# Side-chain swaps in a nanobody designed against an acyl-CoA thioesterase

The target is an acyl-CoA thioesterase from Eubacteriales.

Target sequence: MLKHKHDFEVQGYELDSFNHVNNAVYLNYLESARWNFFKDHGYLEFMMSERIYPVVIEAHIKYIRELKIFNKCTIETVWDIESNYIIANHNIRNKDTGLKVAKSTVKMALVSEEKIIQDIPENLKNKIKKTI

Starting nanobody, numbered sequentially rather than by an antibody scheme: QVQLQESGGGLVQAGGSLRLSCAASGSISSFNAVGWYRQAPGKQRELVAHSFPYGITLYADSVKGRFTISRDNAKNTVYLQMNSLKPEDTAVYYCNARTFSILAPIKDYWGQGTQVTVSS

This is the structural model for those sequences.
């Protein structure tokens, strides 16, 4: 299992008219964490060259605490593989309080341009399953 | 149907700067990757820069530190700021946009290209 950290701070444009972060915005924070993981591990280059794209099949999210402007958070993601799927287990935590904010599991497949599910490349599989 | 229109190409002396623009007829926020490729005569088209969601960027090694990609979602426009230009940057520059979604066809969109010529 591979661990990744991504930090963010809630901005004013992310709030609704009640000064709360809308529940859909939580999914955007999680997506940002996955894109940063792809960047940090050289998978952006791979996607563009091989034309194999990660697509979300399922997402489950539990909302634990609301977020307000300027809250500073960390997303810890534990990456795993289940069969031919890539699994991201996300935990959002408030950095100042240490309290849990949300928990999510996102299931992804790699697809070709024809939307055919592809086998996970051996180098990516080895990185994700390289558990210490 | 999305159309991409490049502008800002031209002739510039080595060491100079140019800014390319790519205007989209649809929302660029709906694309998973938008960016720039280039093709010099007798060479294959190569990646220059891509912009991904959440401020993520990718640059070719040959342009890193000299070129900057940005986007303005309100104007549906992608920019390529090219500084410290070299004769080897001479090429036709193409705007590219891609979508990938399980619910819709995966599609590439290409502009017609704009010529950049860097004189020595």
């Amino acid at each position: 299992m591979l661990k990744h950290k991504h930090d963010f701070e809630v901005q004013g444009y992310e709030l609704d008219s009640f000064n709360h972060v809308n529940n859909a915005v939580y999914l955007n924070y999680l997506e940002s964490a996955r894109w940063n993981f792809f960047k940090d591990h050289g998978y952006l280059e791979f996607m563009m060259s091989e034309r194999i794209y990660p697509v979300v099949i399922e997402a489950h999210i539990k909302y634990i605490r609301e977020l307000k402007i300027f809250n500073k958070c960390t997303i810890e993601t534990v990456w795993d593989i289940e069969s031919n799927y890539i699994i991201a287990n996300h935990n959002i935590r408030n950095k100042d309080t240490g309290l849990k904010v949300a928990k999510s599991t996102v299931k992804m497949a790699l697809v070709s341009e024809e939307k055919i599910i592809q086998d996970i490349p051996e180098n990516l599989k080895n990185k994700i399953k390289k558990t210490i | 149907q999305v159309q991409l229109q490049e502008s800002g190409g031209g002739l510039v002396q080595a060491g100079g700067s140019l800014r390319l623009s790519c205007a989209a007829s649809g929302s660029i926020s709906s694309f998973n990757a938008v960016g720039w490729y280039r093709q010099a005569p007798g060479k294959q088209r190569e990646l220059v820069a891509h912009s991904f969601p959440y401020g993520i960027t990718l640059y070719a090694d040959s342009v890193k530190g000299r070129f900057t990609i940005s986007r303005d979602n309100a104007k549906n426009t992608v920019y390529l700021q090219m500084n410290s230009l070299k004769p080897e940057d001479t090429a036709v520059y193409y705007c590219n946009a891609r979508t990938f979604s399980i619910l819709a066809p995966i599609k590439d969109y290409w502009g017609q290209g704009t010529q950049v010529t860097v004189s020595s």

All structures and outcomes here are computed predictions, untested by experiment.

1. The first variant makes L58I in CDR2, where the leucine rests against the target's L44 and E45. The model estimates that binding is essentially unchanged, so the starting design stays. Isoleucine touches the same two residues, which suggests that this spot accepts either branching of a medium-sized aliphatic side chain.

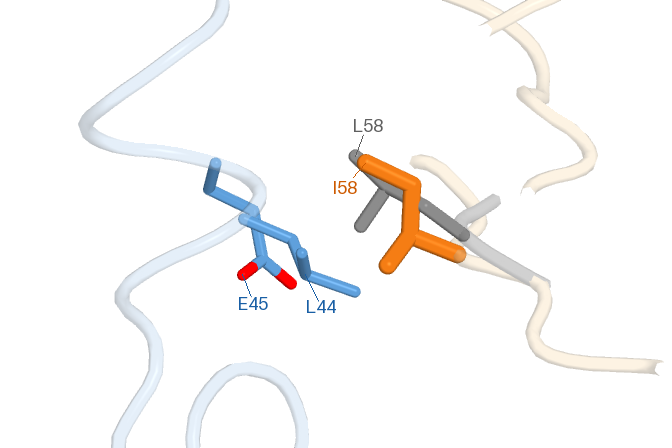
L58I beside the target's L44 and E45, with the old side chain in gray, the new one in orange and target residues in blue. Dashes in these pictures mark polar contacts in a single prediction; the description keeps to bonds found in a majority of the models.

2. R98E+F100L+S101R alters CDR3. R98 lies on the target's M48, near the like charge of its R51; F100 touches target W35 and Y53; and S101 has a backbone hydrogen bond to target K115. Against the starting design, predicted binding is far worse. No reliable pose emerges, so there are no contacts to tell us which swap is responsible.

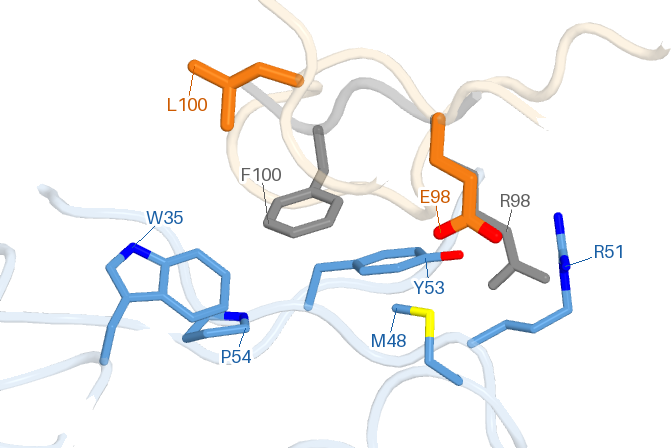
F100L and R98E, laid onto the earlier design's pose, with target W35, M48, R51, Y53 and P54.

3. I56V+R98L trims I56, which touches target W35, N36 and K39, and replaces the arginine beside target M48 and R51. When these swaps enter the starting design, predicted binding improves, making this the best design so far. V56 keeps those neighbors and adds target L44, while L98 lies against target M48 and Y53. Trading a repelled positive charge for hydrophobic packing is a plausible reason, though neither swap is tested alone.

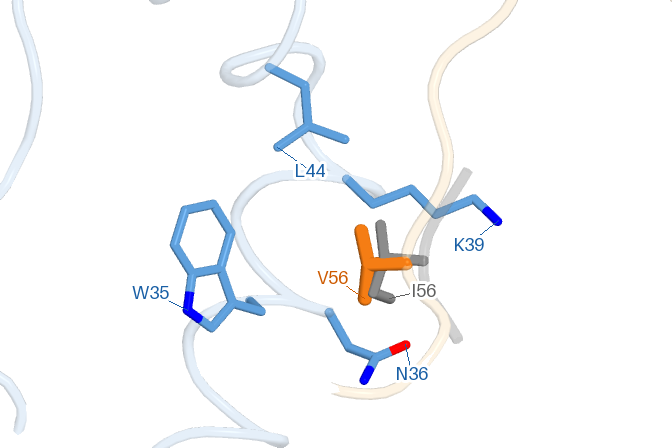
I56V among target W35, N36, K39 and L44.

4. L58N puts a polar amide in place of the leucine on target L44 and E45. With it, the modelled binder appears to hold the target far less tightly. N58 leaves target L44 and only grazes E45. Since isoleucine serves here and asparagine does not, the position probably needs a nonpolar surface to cover this part of the target helix.

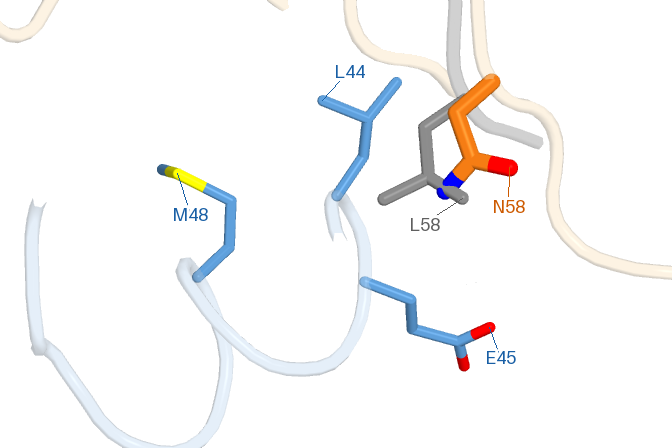
L58N with target L44, E45 and M48.

5. In F100W+A104S+D108E, the phenylalanine sits among target W35, Y53, P54 and V55, the alanine has no lasting contact, and the aspartate forms a salt bridge with target R51. The model estimates stronger binding, and all three swaps are carried forward. W100 exchanges target V55 for V111 and hydrogen-bonds to the backbone of target P54, using an indole NH that phenylalanine lacks. S104 makes no lasting contact either, and E108 keeps the bridge, still near the like charge of target E113. The tryptophan is the likeliest contributor, but this variant does not isolate it.

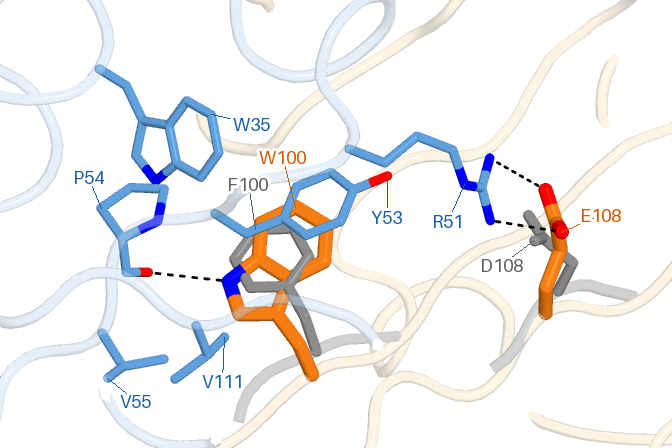
F100W and D108E with target W35, R51, Y53, P54, V55 and V111.

6. N32R+F52I changes a CDR1 asparagine that just brushes target W35, and a CDR2 phenylalanine lying across target W35, L44 and M48. Compared with the best design so far, the prediction is much worse, and the complex cannot be placed with confidence. Losing the ring may leave that hydrophobic patch poorly filled, or the long arginine may not fit.

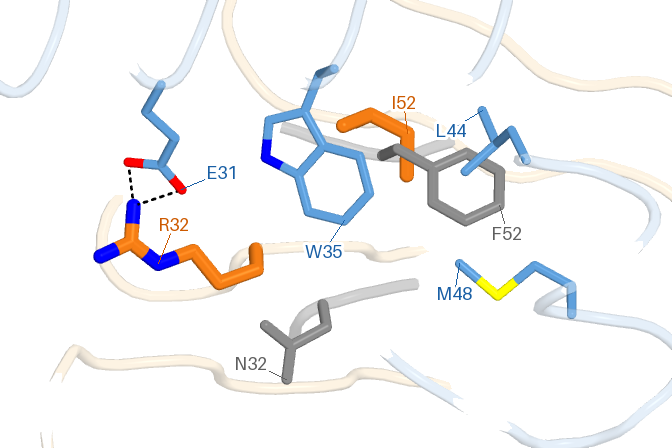
F52I and N32R with target E31, W35, L44 and M48.

7. I106V shortens a CDR3 side chain that touches target Y53, S112 and E113. When it is introduced, predicted binding holds steady, and the swap is not kept. V106 retains those neighbors, adds target V111 and makes a main-chain hydrogen bond with target S112, while the binder's W100 stops packing against target P54. These small adjustments may simply cancel.

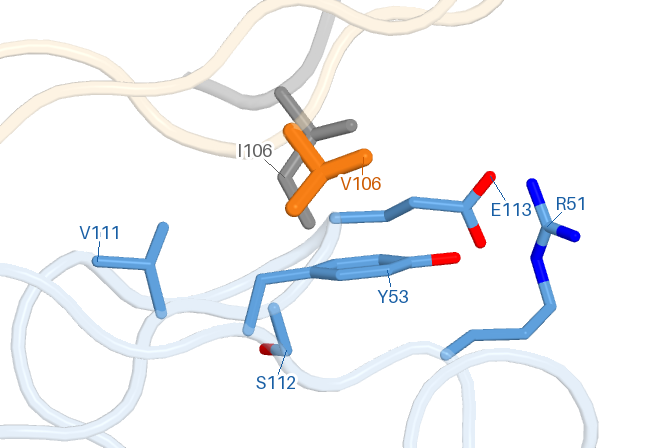
I106V with target R51, Y53, V111, S112 and E113.

8. F52L+Y54K+E108L replaces the ring on target W35, L44 and M48; the tyrosine that lies along target N28, E31, S32 and W35 and hydrogen-bonds to E31; and the glutamate paired with target R51. With these swaps, the binder is predicted to bind far less tightly, and it finds no dependable pose. Removing two aromatic rings and a salt bridge together is probably too much, but their shares cannot be separated.

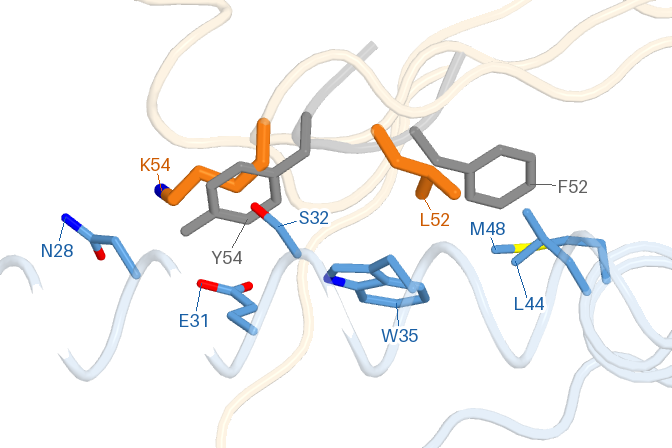
Y54K and F52L with target N28, E31, S32, W35, L44 and M48.

9. V56W puts a large ring where valine meets target W35, N36, K39 and L44. The model estimates that this weakens binding. W56 reaches target H6 and hydrogen-bonds to both the backbone and side chain of target S32, but gives up L44. The new contacts do not pay off, perhaps because the site suits a compact side chain.

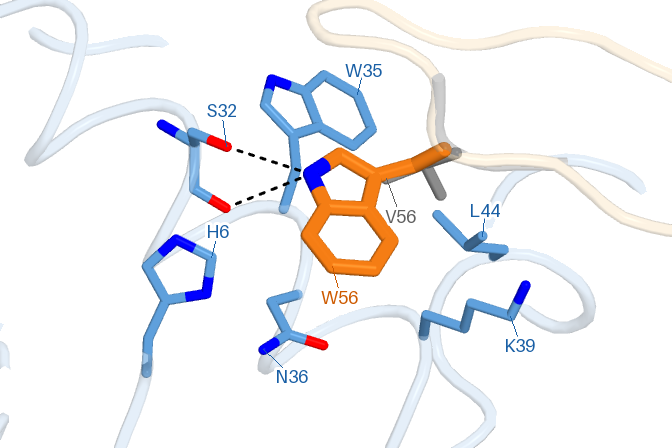
V56W with target H6, S32, W35, N36, K39 and L44.

10. S101T+I102L+I106V makes conservative changes in CDR3. S101 grazes target V55, I102 touches target V55 and I57, and I106 meets target Y53, S112 and E113. Predicted binding is about equivalent to that of the best design so far, which stays in place. T101 and L102 make backbone hydrogen bonds to target K115, while L102 loses target V55 and V106 loses target S112. The loop seems tolerant of swaps that preserve its chemistry.

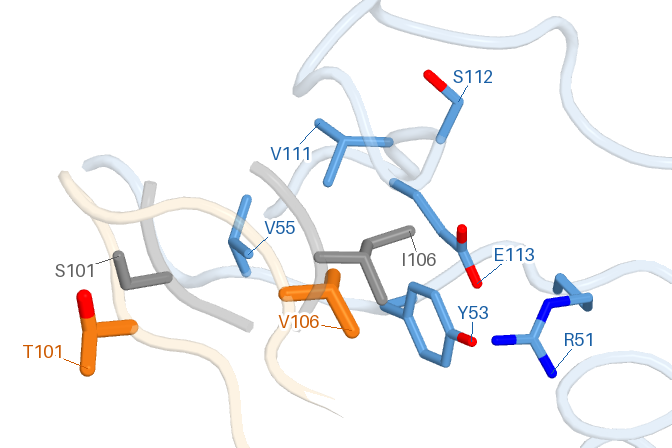
I106V and S101T with target R51, Y53, V55, V111, S112 and E113.

11. L58E+L98F+I106L changes the leucine on target L44 and E45, the leucine on target M48 and Y53, and the isoleucine on target Y53, S112 and E113. When these are introduced, computed binding declines sharply. E58 hydrogen-bonds to the backbone of target E45 but brings a negative charge close to its carboxylate. F98 loses target Y53, and L106 loses target S112. Repulsion at position 58 would fit its apparent preference for nonpolar residues, although the other swaps may contribute.

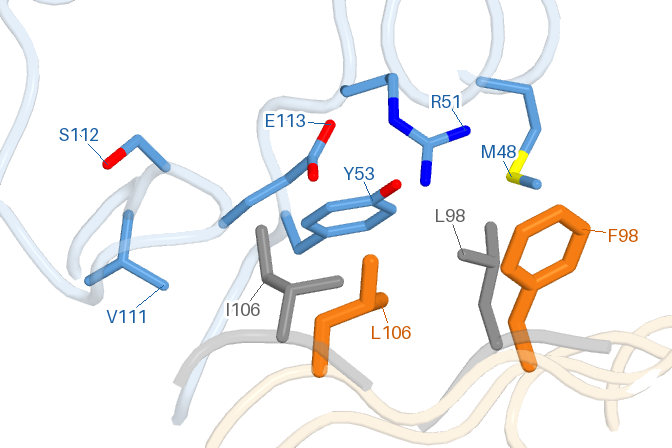
I106L and L98F with target M48, R51, Y53, V111, S112 and E113.

12. V56Y+S101G enlarges the valine among target W35, N36, K39 and L44, and removes a serine side chain that skims target V55. With this pair, the modelled binder appears to bind much more weakly. Like tryptophan, Y56 hydrogen-bonds to the backbone of target S32 and leaves L44. The binder's L58 also loses target L44, and its L98 loses target M48. A bulky ring at 56 may disturb the surrounding packing, though the glycine could also loosen CDR3.

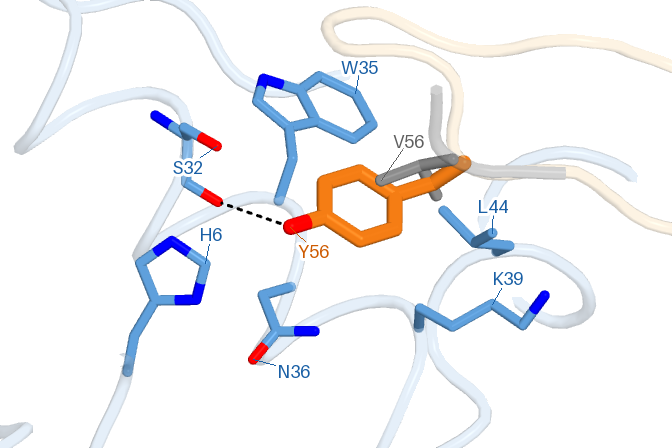
V56Y with target H6, S32, W35, N36, K39 and L44.

13. P105G replaces a CDR3 proline that has no persistent contact with the target. Set against the best design so far, the variant is predicted to bind better and takes its place. G105 makes no steady contact either, but the binder's I102 now reaches target I116. A freer backbone may let the loop settle against the target; the contacts alone explain little.

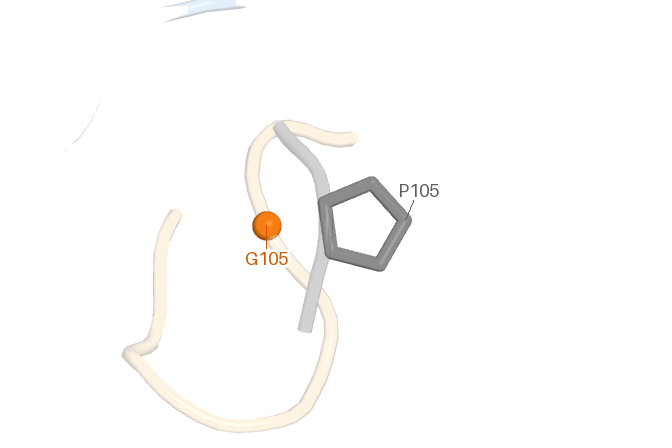
P105G, with no target residue near enough to be drawn.

14. F52L+L98H+I106V alters the ring on target W35, L44 and M48, the leucine on target M48 and Y53, and the isoleucine on target Y53, S112 and E113. When these enter the best design so far, predicted binding falls steeply. L52 retains only target L44. H98 hydrogen-bonds to target R51 and Y53 but leaves M48, and V106 adds target V111. I106V is neutral alone in variant 7, so lost hydrophobic packing at 52, 98 or both is the likelier cause.

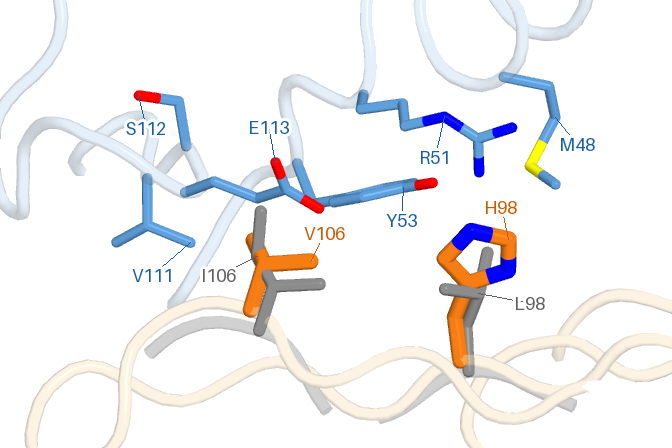
I106V and L98H with target M48, R51, Y53, V111, S112 and E113.

15. I102M puts a longer, unbranched side chain where isoleucine touches target V55, I57 and I116. With it, the binder is predicted to bind about as tightly, and isoleucine is retained. M102 keeps target V55 and I57 and exchanges I116 for I117. This patch seems to ask for hydrophobic bulk more than an exact shape.

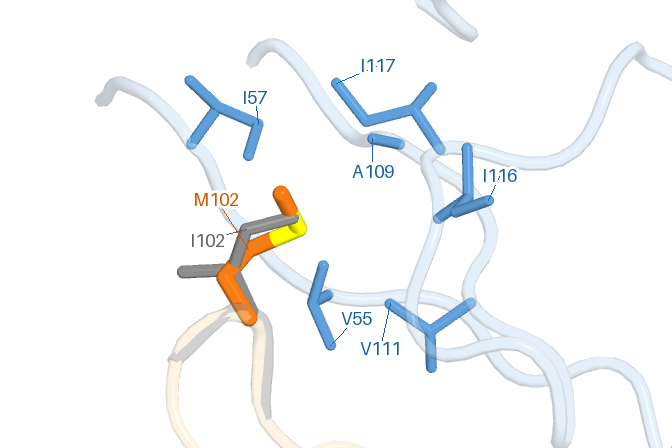
I102M with target V55, I57, A109, V111, I116 and I117.

16. F52Y+P53I adds a hydroxyl to the ring on target W35, L44 and M48, and replaces the adjacent proline, which also touches target W35. The model estimates diminished binding. Y52 loses target M48, I53 adds target E31, and the binder's Y54 slips off target W35. The hydroxyl may suit this nonpolar patch poorly, or the proline may be needed to shape CDR2.

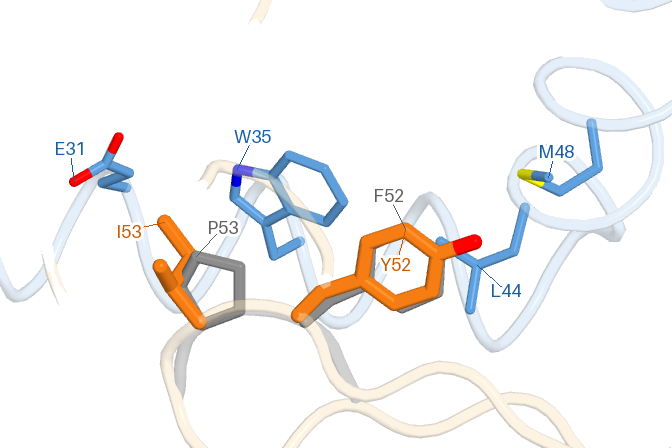
F52Y and P53I with target E31, W35, L44 and M48.

17. F52W+T57F+W100F enlarges the ring on target W35, L44 and M48, replaces a threonine that grazes target K39 and L44, and reverts the tryptophan among target W35, Y53, P54 and V111. Relative to the best design so far, predicted binding is worse. W52 adds target Y53, and F57 finds no lasting partner. F100 loses target V111 and the hydrogen bond to P54, which agrees with a useful role for the indole, though crowding at 52 is also possible.

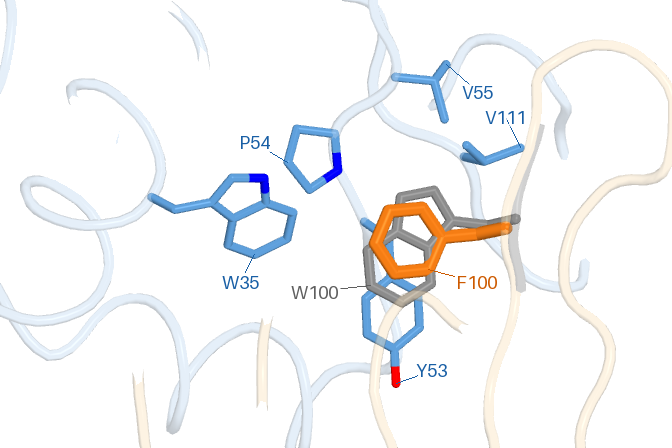
W100F with target W35, Y53, P54, V55 and V111.

18. F52Y+L58I+I102S changes the ring on target W35, L44 and M48, the leucine on target L44 and E45, and the isoleucine on target V55, I57 and I116. When these are introduced, predicted binding drops a long way. Y52 and I58 keep their predecessors' partners, whereas S102 only skims target V55, V111 and I116. A small polar residue probably leaves that hydrophobic patch uncovered, although the tyrosine may share the cost.

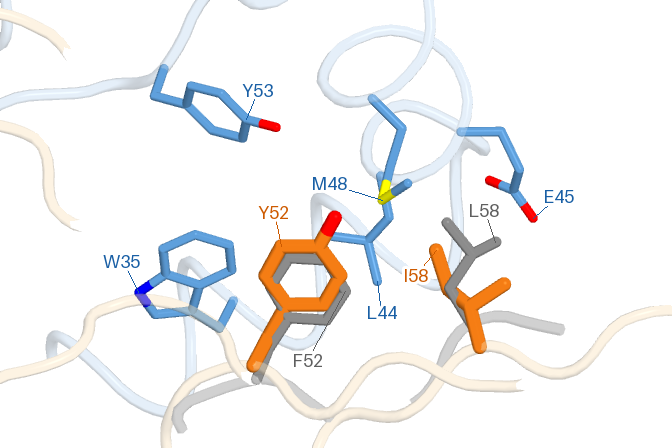
F52Y and L58I with target W35, L44, E45, M48 and Y53.

The best design overall is variant 13, which carries I56V+R98L+F100W+A104S+P105G+D108E. It is predicted to bind far better than the starting nanobody, and its interface is modelled with confidence.

Final sequence: QVQLQESGGGLVQAGGSLRLSCAASGSISSFNAVGWYRQAPGKQRELVAHSFPYGVTLYADSVKGRFTISRDNAKNTVYLQMNSLKPEDTAVYYCNALTWSILSGIKEYWGQGTQVTVSS

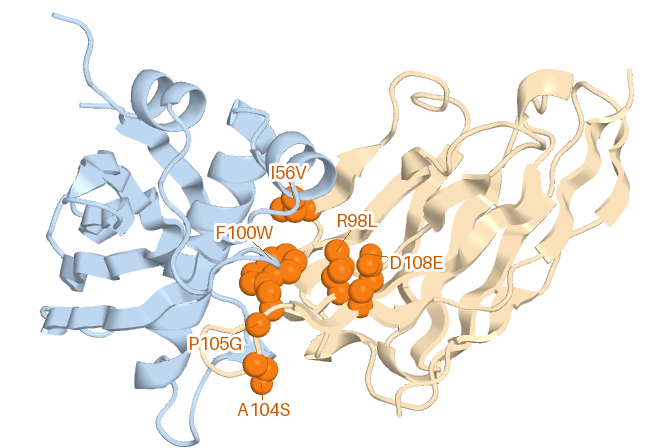
The whole final complex, with the target in pale blue, the binder in pale orange and side chains that differ from the start as orange spheres.

The predictions favor a binder that covers the target's hydrophobic surface around W35, L44, M48, Y53 and V55, mainly with CDR2 and CDR3. In CDR2 they favor phenylalanine at 52, a compact aliphatic residue at 56, and leucine or isoleucine at 58. The binder's P53 and Y54 also lie on target W35, with Y54 hydrogen-bonded to target E31, while its L47 and H50 help cover target M48. Every variant that replaces F52, P53 or Y54 fares worse, though always alongside other swaps.

In CDR3 the favored combination is leucine at 98, tryptophan at 100 to bond with the backbone of target P54, hydrophobic side chains of some bulk at 102 and 106, and an acid at 108 facing target R51. The support for 98, 100 and 108 comes only from combined swaps, whereas glycine at 105 helps on its own without a steady target contact. The predictions argue against polar or charged residues at 58, large rings at 56 and, less directly, a small polar residue at 102. Extra hydrogen bonds generally do not make up for lost hydrophobic fit in these models.